The target was a bacterial protein of the SatD family, with this sequence: MIAVITGDIINSRAEDVSLWMPVLKEELQKIGERPKDWEIYRGDSFQIKTTPALALKTALELKAVIKEFKTLDVRMAIGIGEESYLADKITESNGTAYVNSGECFEELKKQTIAIKTPWEDFNTVLNLLLDVLVLTIDNWTPNYALLIKESLANTTITQKELAQKLDKKQSNISTSLKKAGFDEIIKILDYYNSQTKKLC

The starting binder was a nanobody, numbered here sequentially along its chain: QWQLVESGGGLVQAGGSLRLSCTASGFTVSNYANGWYRQTAGNEREWVAFIYTSGGTDYADSVKGRFTISRDNAKNTVYLQMNSLKPEDTAVYYCATLIRRGYISPSWGQGTPVTVSS

Predicted complex (target, then binder):
Amino acid sequence: MIAVITGDIINSRAEDVSLWMPVLKEELQKIGERPKDWEIYRGDSFQIKTTPALALKTALELKAVIKEFKTLDVRMAIGIGEESYLADKITESNGTAYVNSGECFEELKKQTIAIKTPWEDFNTVLNLLLDVLVLTIDNWTPNYALLIKESLANTTITQKELAQKLDKKQSNISTSLKKAGFDEIIKILDYYNSQTKKLC
Amino acid sequence: QWQLVESGGGLVQAGGSLRLSCTASGFTVSNYANGWYRQTAGNEREWVAFIYTSGGTDYADSVKGRFTISRDNAKNTVYLQMNSLKPEDTAVYYCATLIRRGYISPSWGQGTPVTVSS
Repeated sequence: MIAVITGDIINSRAEDVSLWMPVLKEELQKIGERPKDWEIYRGDSFQIKTTPALALKTALELKAVIKEFKTLDVRMAIGIGEESYLADKITESNGTAYVNSGECFEELKKQTIAIKTPWEDFNTVLNLLLDVLVLTIDNWTPNYALLIKESLANTTITQKELAQKLDKKQSNISTSLKKAGFDEIIKILDYYNSQTKKLC
Repeated sequence: QWQLVESGGGLVQAGGSLRLSCTASGFTVSNYANGWYRQTAGNEREWVAFIYTSGGTDYADSVKGRFTISRDNAKNTVYLQMNSLKPEDTAVYYCATLIRRGYISPSWGQGTPVTVSS
């Protein structure tokens, strides 16, 4: 099974594309190779192929990176399923993972992150958790987003090391991570990883 | 204080070469994505080339095969080697580093003018 993330940049015209596009590409190059594993199209839309195990963390990392821009946000739909046709370009590939991601994306209303998988009970529980989580992460300040991104990207970094890297007091890091919902993100990721390991 | 200083611009005949340099102070250039942009009078700034933290590179279609971006971490410097220059490459060239300190805004240098005569 594979995971497909379909997304677009919210309010993309509020910033010069030459300022945020390199940031998006920087993160996508860490995930895989263009155009096999990811592509950007129509100026502000993207599609990513990854594993089910990495999909939610990848989406949350991308959310944090884009939220470092005051004026931007991102909405993403995760589809899990099969890949039945592998093309040289991800945008020409096919399978239930692509269908689930695309349908989930078109069904987004106010949600900025949602999931569709073959497992309906899992979809119900995880989407409820995500619906609550986005109340916090949609409102990240750029500082909160930066701290979340750094903490997700390097799980071995201590708060002391992070404070030194960012020239901030350690107590401010701890308080900011709590307000940013870092503990809740980790708990949701643990649940997600436990469930996808069983179901895949 | 974070600073970027561009150098290496000038007047060159079509078909010639120039190497632009962007020296950073106050931060380590390899910790960020770095790039070159250019701007002609009356137009918006356009990107030219990027080098990512991974070492991967990306180029505008108009310069692919002619320009090479590189980084020297020991000198904290980003380079743009410009070969086979055309009059269309005439612009002010800017170095940028994409900064992540609670907001994202490129840290721009002063710019270095490049004029390619026919």

Every structure and outcome below reflects a computed view of the interface rather than a laboratory measurement.

## Trial 1: positions 33 and 56

Under the mutations alanine 33 to leucine and glycine 56 to serine, the binder's predicted affinity moved upward. In CDR1, Ala33 had only grazed target Glu26, whereas the longer leucine rested against target Pro22. In CDR2, the serine turned a faint contact with target Gln29 into a hydrogen bond. Either gain may have offset losses elsewhere, including a backbone hydrogen bond between binder Ile104 and target Glu68. Both mutations were carried forward.

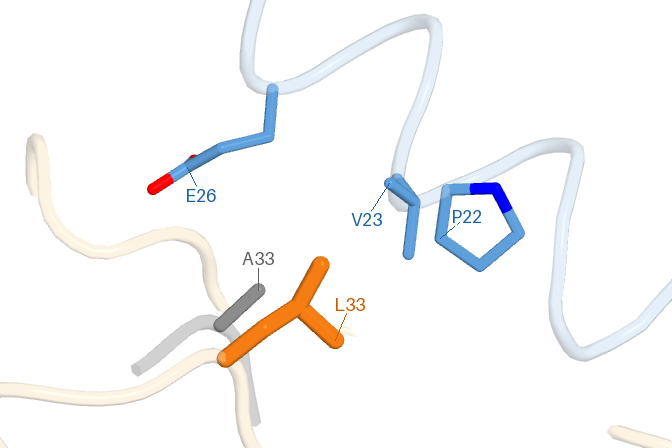
Alanine 33 to leucine beside target Pro22, Val23 and Glu26, with the old side chain gray, the new one orange and target residues blue. Throughout, dashed lines are the polar contacts of just the one model drawn; the text goes by what most predictions agree on, which may be fewer bonds.

## Trial 2: positions 100 and 104

Once arginine 100 was changed to asparagine and isoleucine 104 to valine, the binder was predicted to grip more tightly than the running best. In CDR3, Asn100 gave up the arginine's salt bridge with target Glu68. The shorter Val104 stayed against target Glu68 and Phe69 but lost target Val23, which binder Leu33 picked up. These changes, mostly losses, did not explain the improvement. This variant became the running best.

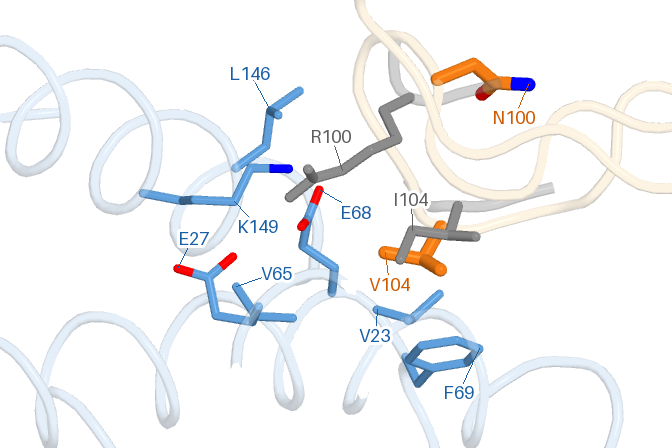
Arginine 100 to asparagine and isoleucine 104 to valine near target Val23, Glu68, Phe69 and Leu146.

## Trial 3: positions 52, 58 and 104

With tyrosine 52 to leucine, aspartate 58 to glutamate and valine 104 to arginine, predicted binding weakened sharply. The variant could not be placed reliably on the target, so only the old contacts offered clues. In CDR2, Tyr52 had covered target Pro22, Lys25, Glu26 and Gln29, while Asp58 had formed a salt bridge with target Lys25. Leucine may have covered that helix poorly, and arginine may have been too long and polar beside target Phe69.

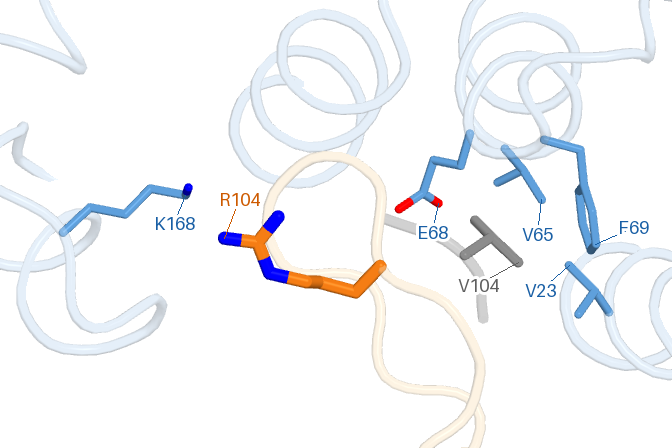
Valine 104 to arginine, laid onto the earlier design's pose, near target Val23, Glu68 and Phe69.

## Trial 4: positions 54 and 102

Swapped into the running best, serine 54 to aspartate and glycine 102 to aspartate impaired predicted binding. Asp54 in CDR2 kept the serine's hydrogen bond to target Gln29, and Asp102 in CDR3, like the glycine, only skimmed the surface around target Asn143. Binder Leu33 slipped off target Val23. Added negative charge may have been unwelcome on a target face rich in glutamates.

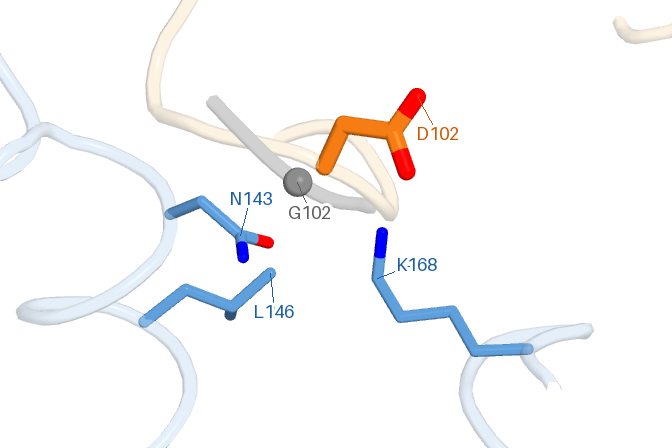
Glycine 102 to aspartate near target Asn143, Leu146 and Lys168.

## Trial 5: positions 29, 52 and 105

Under valine 29 to leucine, tyrosine 52 to phenylalanine and serine 105 to isoleucine, computed affinity fell steeply. Phe52 lacked the tyrosine's hydroxyl but lay against the same target residues. Binder positions 29 in CDR1 and 105 in CDR3 had no consistent target contact before or after, so the contacts left the drop unexplained.

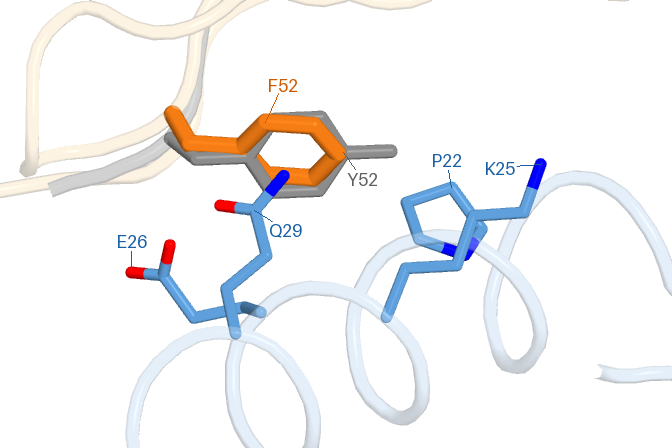
Tyrosine 52 to phenylalanine beside target Pro22, Lys25, Glu26 and Gln29.

## Trial 6: positions 52 and 100

Once tyrosine 52 was changed to phenylalanine and asparagine 100 to arginine, the modelled grip was looser than that of the running best. Phe52 kept the ring's contacts. Asn100 had only brushed target Leu146, whereas Arg100 formed salt bridges with target Glu26 and Glu68 and approached the like-charged target Lys149. Binder Leu33 lost target Val23, and framework Trp47 lost target Ser18. New salt bridges thus did not guarantee a better prediction.

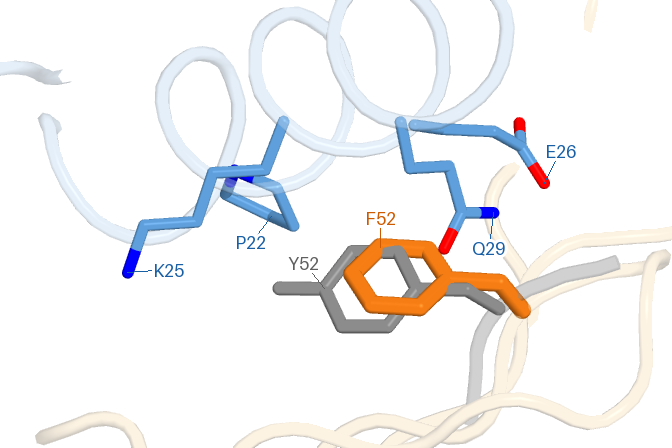
Tyrosine 52 to phenylalanine among target Pro22, Lys25, Glu26 and Gln29.

## Trial 7: positions 33 and 106

With leucine 33 to phenylalanine and proline 106 to leucine, expected binding weakened greatly. No dependable arrangement of the complex emerged. Binder Leu33 had nestled against target Pro22, Val23 and Glu26, and Pro106 in CDR3 against target Leu19. An aromatic ring may have crowded the first site, or losing the rigid proline may have reshaped the loop.

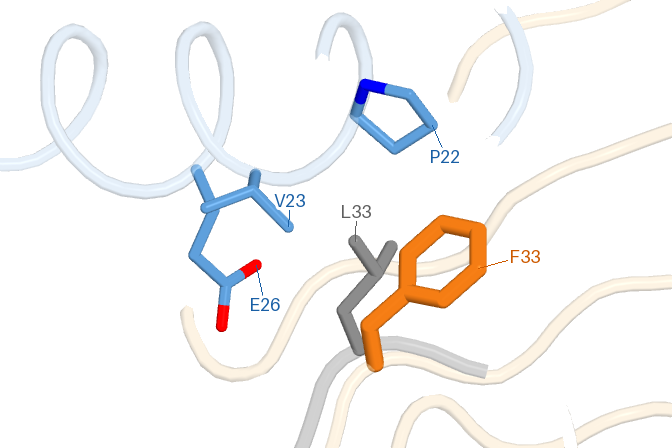
Leucine 33 to phenylalanine near target Pro22, Val23 and Glu26.

## Trial 8: positions 98, 100 and 104

Introduced into the running best, leucine 98 to tryptophan, asparagine 100 to arginine and valine 104 to isoleucine boosted predicted binding. In CDR3, Leu98 had scarcely reached the target, but the broad tryptophan ring settled on target Pro22 and Val23. Arg100 formed salt bridges with target Glu27 and Glu68, though close to target Lys149, and Ile104 regained target Val23. Binder Ser56 lost its hydrogen bond to target Gln29.

All three mutations were carried forward. Because two reversed trial 2, the new running best differed from the lower-ranked trial 1 design only by Trp98. That comparison favored tryptophan, probably because it covered nonpolar surface that leucine left open.

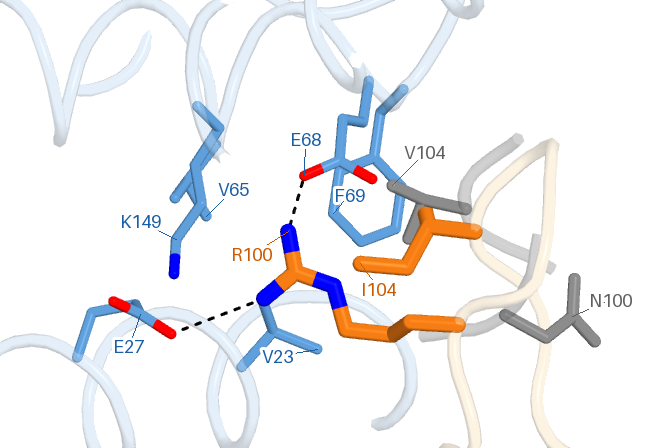
Asparagine 100 to arginine and valine 104 to isoleucine near target Val23, Glu27, Glu68 and Phe69.

## Trial 9: positions 52, 98 and 105

Under tyrosine 52 to phenylalanine, tryptophan 98 to phenylalanine and serine 105 to threonine, predicted affinity moved downward. Phe52 lost target Pro22, while Phe98 kept the tryptophan's partners and added target Leu19. Thr105, like the serine, made no lasting contact. Elsewhere, binder Trp47 left target Ser18. The lost packing may have outweighed the gains, which included a salt bridge from binder Asp58 to target Arg34.

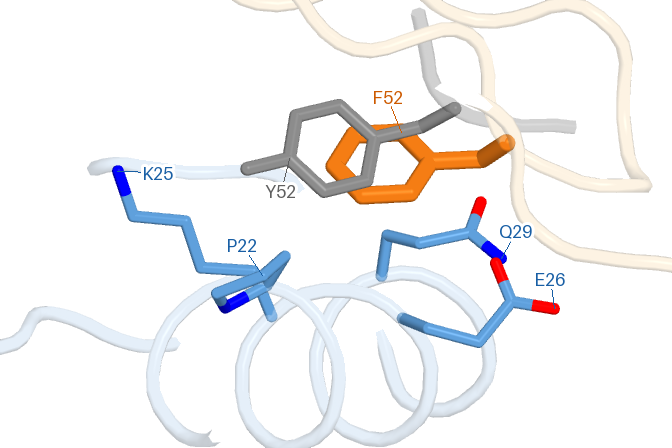
Tyrosine 52 to phenylalanine with target Pro22, Lys25, Glu26 and Gln29.

## Trial 10: positions 52, 53 and 98

Once tyrosine 52 was changed to glutamate, threonine 53 to tyrosine and tryptophan 98 to alanine, the binder was predicted to hold far more loosely than the running best. Its placement became uncertain. Thr53 in CDR2 had hydrogen-bonded to target Glu26 through both backbone and side chain, a fit that bulky tyrosine was unlikely to reproduce. The other mutations removed two rings from target Pro22, and Glu52 may also have repelled target Glu26.

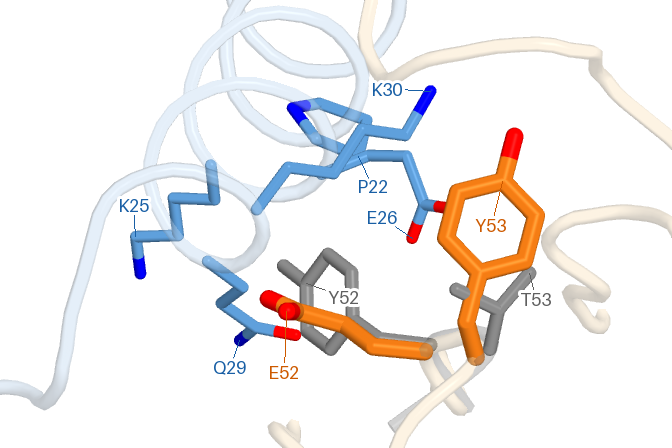
Tyrosine 52 to glutamate and threonine 53 to tyrosine, laid onto the earlier design's pose, near target Pro22, Lys25, Glu26 and Gln29.

## Trial 11: positions 100 and 103

With arginine 100 to methionine and tyrosine 103 to phenylalanine, modelled binding weakened. Uncharged Met100 lost the salt bridges to target Glu27 and Glu68 and found no stable partner. The CDR3 ring at 103 stayed peripheral, grazing target Glu68 instead of target Pro142. Binder Ile104 also lost its packing against target Val23, Glu68 and Phe69, suggesting that the loop had loosened beyond the mutated positions.

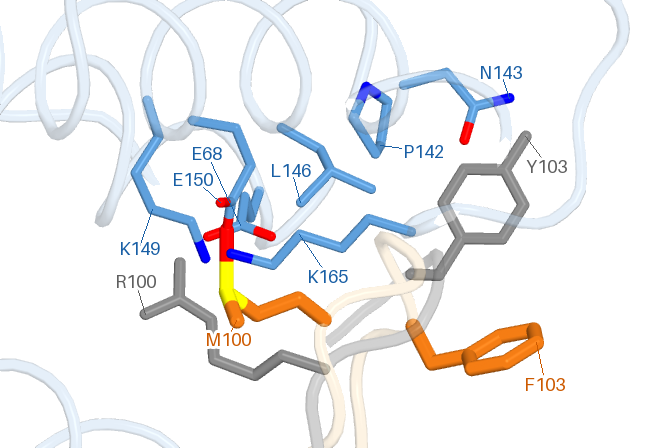
Arginine 100 to methionine and tyrosine 103 to phenylalanine near target Glu68, Pro142 and Lys149.

## Trial 12: positions 50, 56 and 106

Swapped into the running best, phenylalanine 50 to arginine, serine 56 to aspartate and proline 106 to glutamine severely impaired predicted binding. The complex could not be modelled with confidence. Phe50 in CDR2 had leaned on target Ser18 and Pro22, and Pro106 on target Leu19, while Ser56 had hardly met target Gln29. Trading two nonpolar side chains for charged or polar ones probably made this patch costly to bury.

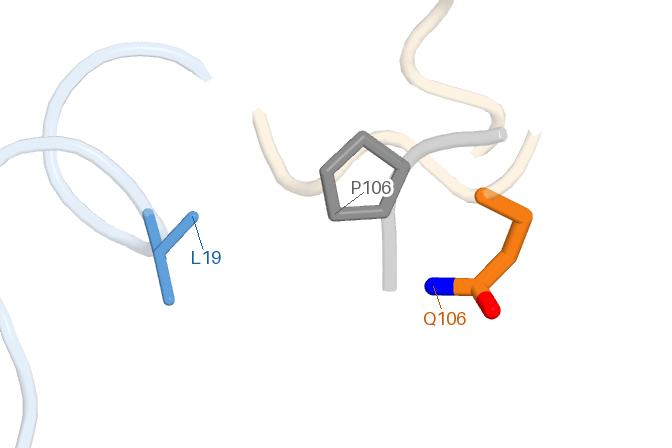
Proline 106 to glutamine, laid onto the earlier design's pose, beside target Leu19.

## Trial 13: positions 54, 58 and 103

Under serine 54 to aspartate, aspartate 58 to alanine and tyrosine 103 to threonine, computed affinity dropped sharply. No trustworthy binding geometry remained. Ala58 could not supply the aspartate's salt bridge to target Lys25, and Asp54 put a charge where serine had bonded to target Gln29, as in trial 4. Either may have mattered more than losing binder Tyr103, which had only glanced off target Pro142.

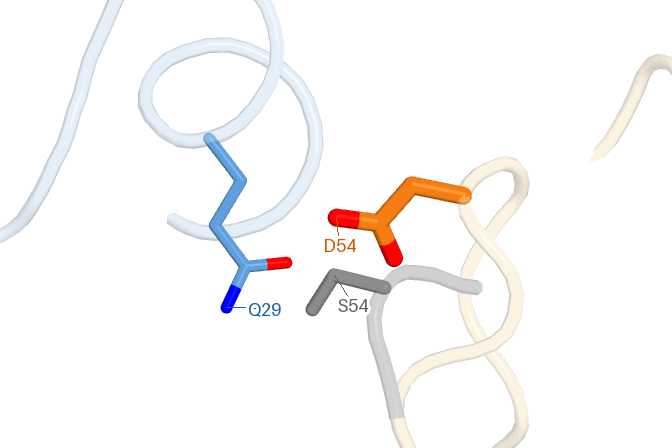
Serine 54 to aspartate beside target Gln29.

## Trial 14: positions 52 and 104

Once tyrosine 52 was changed to phenylalanine and isoleucine 104 to valine, the binder was expected to grip more loosely than the running best. Phe52 retained the tyrosine's partners, while Val104, one carbon smaller than isoleucine, kept target Glu68 and Phe69 but lost target Val23. That gap may have contributed, but the same mutation had been part of an improvement in trial 2, so the missing hydroxyl at 52 was also a candidate.

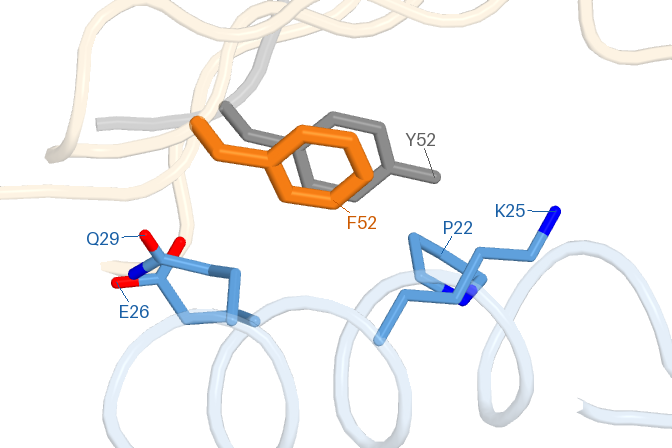
Tyrosine 52 to phenylalanine next to target Pro22, Lys25, Glu26 and Gln29.

## Trial 15: positions 52, 56 and 105

With tyrosine 52 to phenylalanine, serine 56 to arginine and serine 105 to threonine, predicted binding became much weaker. Arg56 reached further than serine, hydrogen-bonding to the backbone of target Gln29 and Gly32 and forming a salt bridge with target Glu33. Phe52 lost target Pro22, position 105 still had no regular partner, and framework Trp108 replaced framework Tyr37 against target Leu19. These exchanges did not account for so large a decline.

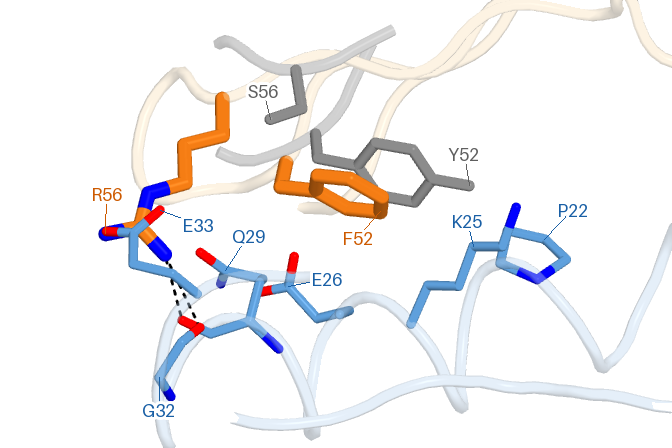
Tyrosine 52 to phenylalanine and serine 56 to arginine near target Pro22, Gln29, Gly32 and Glu33.

## Trial 16: positions 53, 54 and 104

Placed in the running best, threonine 53 to isoleucine, serine 54 to tyrosine and isoleucine 104 to arginine greatly impaired modelled binding. Ile53 kept the backbone hydrogen bond and packing with target Glu26 but had no hydroxyl for the side-chain bond. Tyr54 lay against target Gln29 instead of hydrogen-bonding to it. Arg104 retained target Phe69 but lost target Val23 and Glu68. Each mutation removed an interaction, so the cost may have been shared.

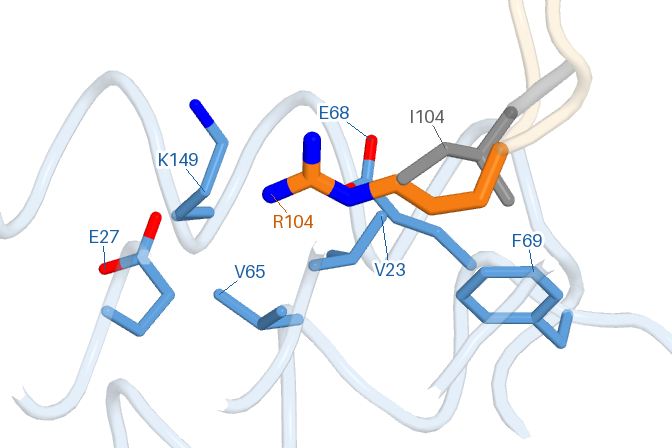
Isoleucine 104 to arginine near target Val23, Glu68 and Phe69.

## Trial 17: positions 33 and 103

Under leucine 33 to arginine and tyrosine 103 to glutamine, predicted affinity moved far downward. The binder's position on the target became doubtful. Leu33 had sat against nonpolar target Pro22 and Val23, whereas Tyr103 had made only marginal contact with target Pro142. Forcing a charge onto the nonpolar patch seemed the likelier cause, though it was not tested alone.

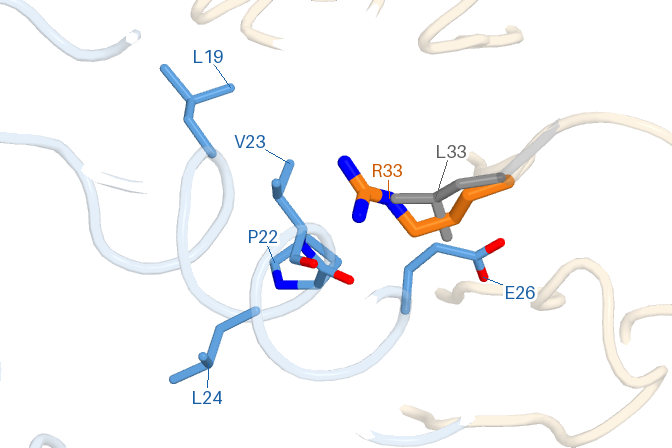
Leucine 33 to arginine, laid onto the earlier design's pose, near target Leu19, Pro22, Val23 and Glu26.

## Trial 18: positions 52 and 100

Once tyrosine 52 was changed to phenylalanine and arginine 100 to glutamate, the computed grip was far looser than that of the running best. Phe52 kept the ring's contacts, but Glu100 lost the salt bridges with target Glu27 and Glu68, which probably repelled it. The binder shifted: its Ile104 left target Val23 and Phe69, its Tyr103 moved onto target Val23 and Glu27, and its Thr53 gained a hydrogen bond to target Gln29.

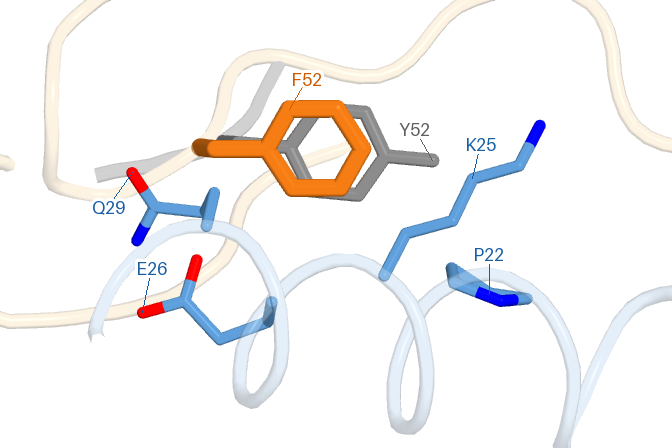
Tyrosine 52 to phenylalanine alongside target Pro22, Lys25, Glu26 and Gln29.

## What the predictions favored

The best design overall came from trial 8 and ranked far above the start in predicted binding. It carried alanine 33 to leucine, glycine 56 to serine and leucine 98 to tryptophan.

Its sequence was: QWQLVESGGGLVQAGGSLRLSCTASGFTVSNYLNGWYRQTAGNEREWVAFIYTSGSTDYADSVKGRFTISRDNAKNTVYLQMNSLKPEDTAVYYCATWIRRGYISPSWGQGTPVTVSS

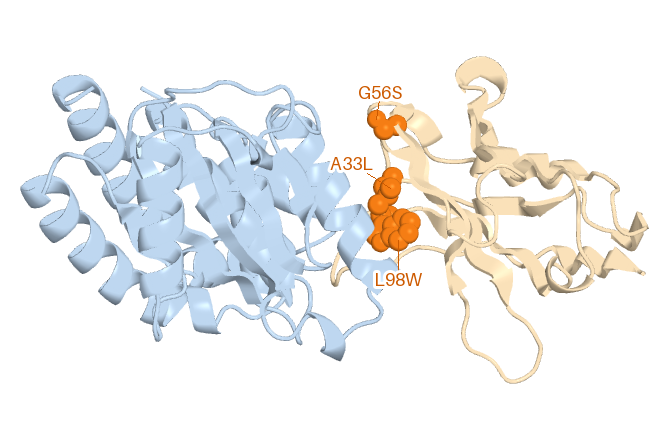
The whole final complex, with the target pale blue, the binder pale orange and the side chains that differ from the start as orange spheres.

The predictions favored close nonpolar cover of the target helix bearing Ser18, Leu19, Pro22 and Val23. Binder Leu33 and the large aromatic Trp98 shared target Pro22 and Val23, while binder Tyr37, Trp47, Phe50 and Pro106 enclosed the start of that helix. A branched hydrophobic residue at binder position 104 suited the surface at target Phe69.

Around this core, they favored matched polar groups on the binder: small hydroxyl side chains at 53 and 54 for target Glu26 and Gln29, aspartate at 58 for target Lys25, and, in the final design, arginine at 100 for target Glu27 and Glu68, although asparagine had served there earlier. Tyrosine appeared preferable at binder position 52. Every variant with phenylalanine there ranked lower, though none isolated that mutation.

The predictions argued against charged side chains at binder positions 33, 50 and 104, added acids near the target's glutamates, bulky replacements at 53 and 54, and loss of binder Pro106. Each warning was inferred from combined mutations. Extra salt bridges were an unreliable guide, and the favored design filled out the nonpolar core while keeping its main polar pairings.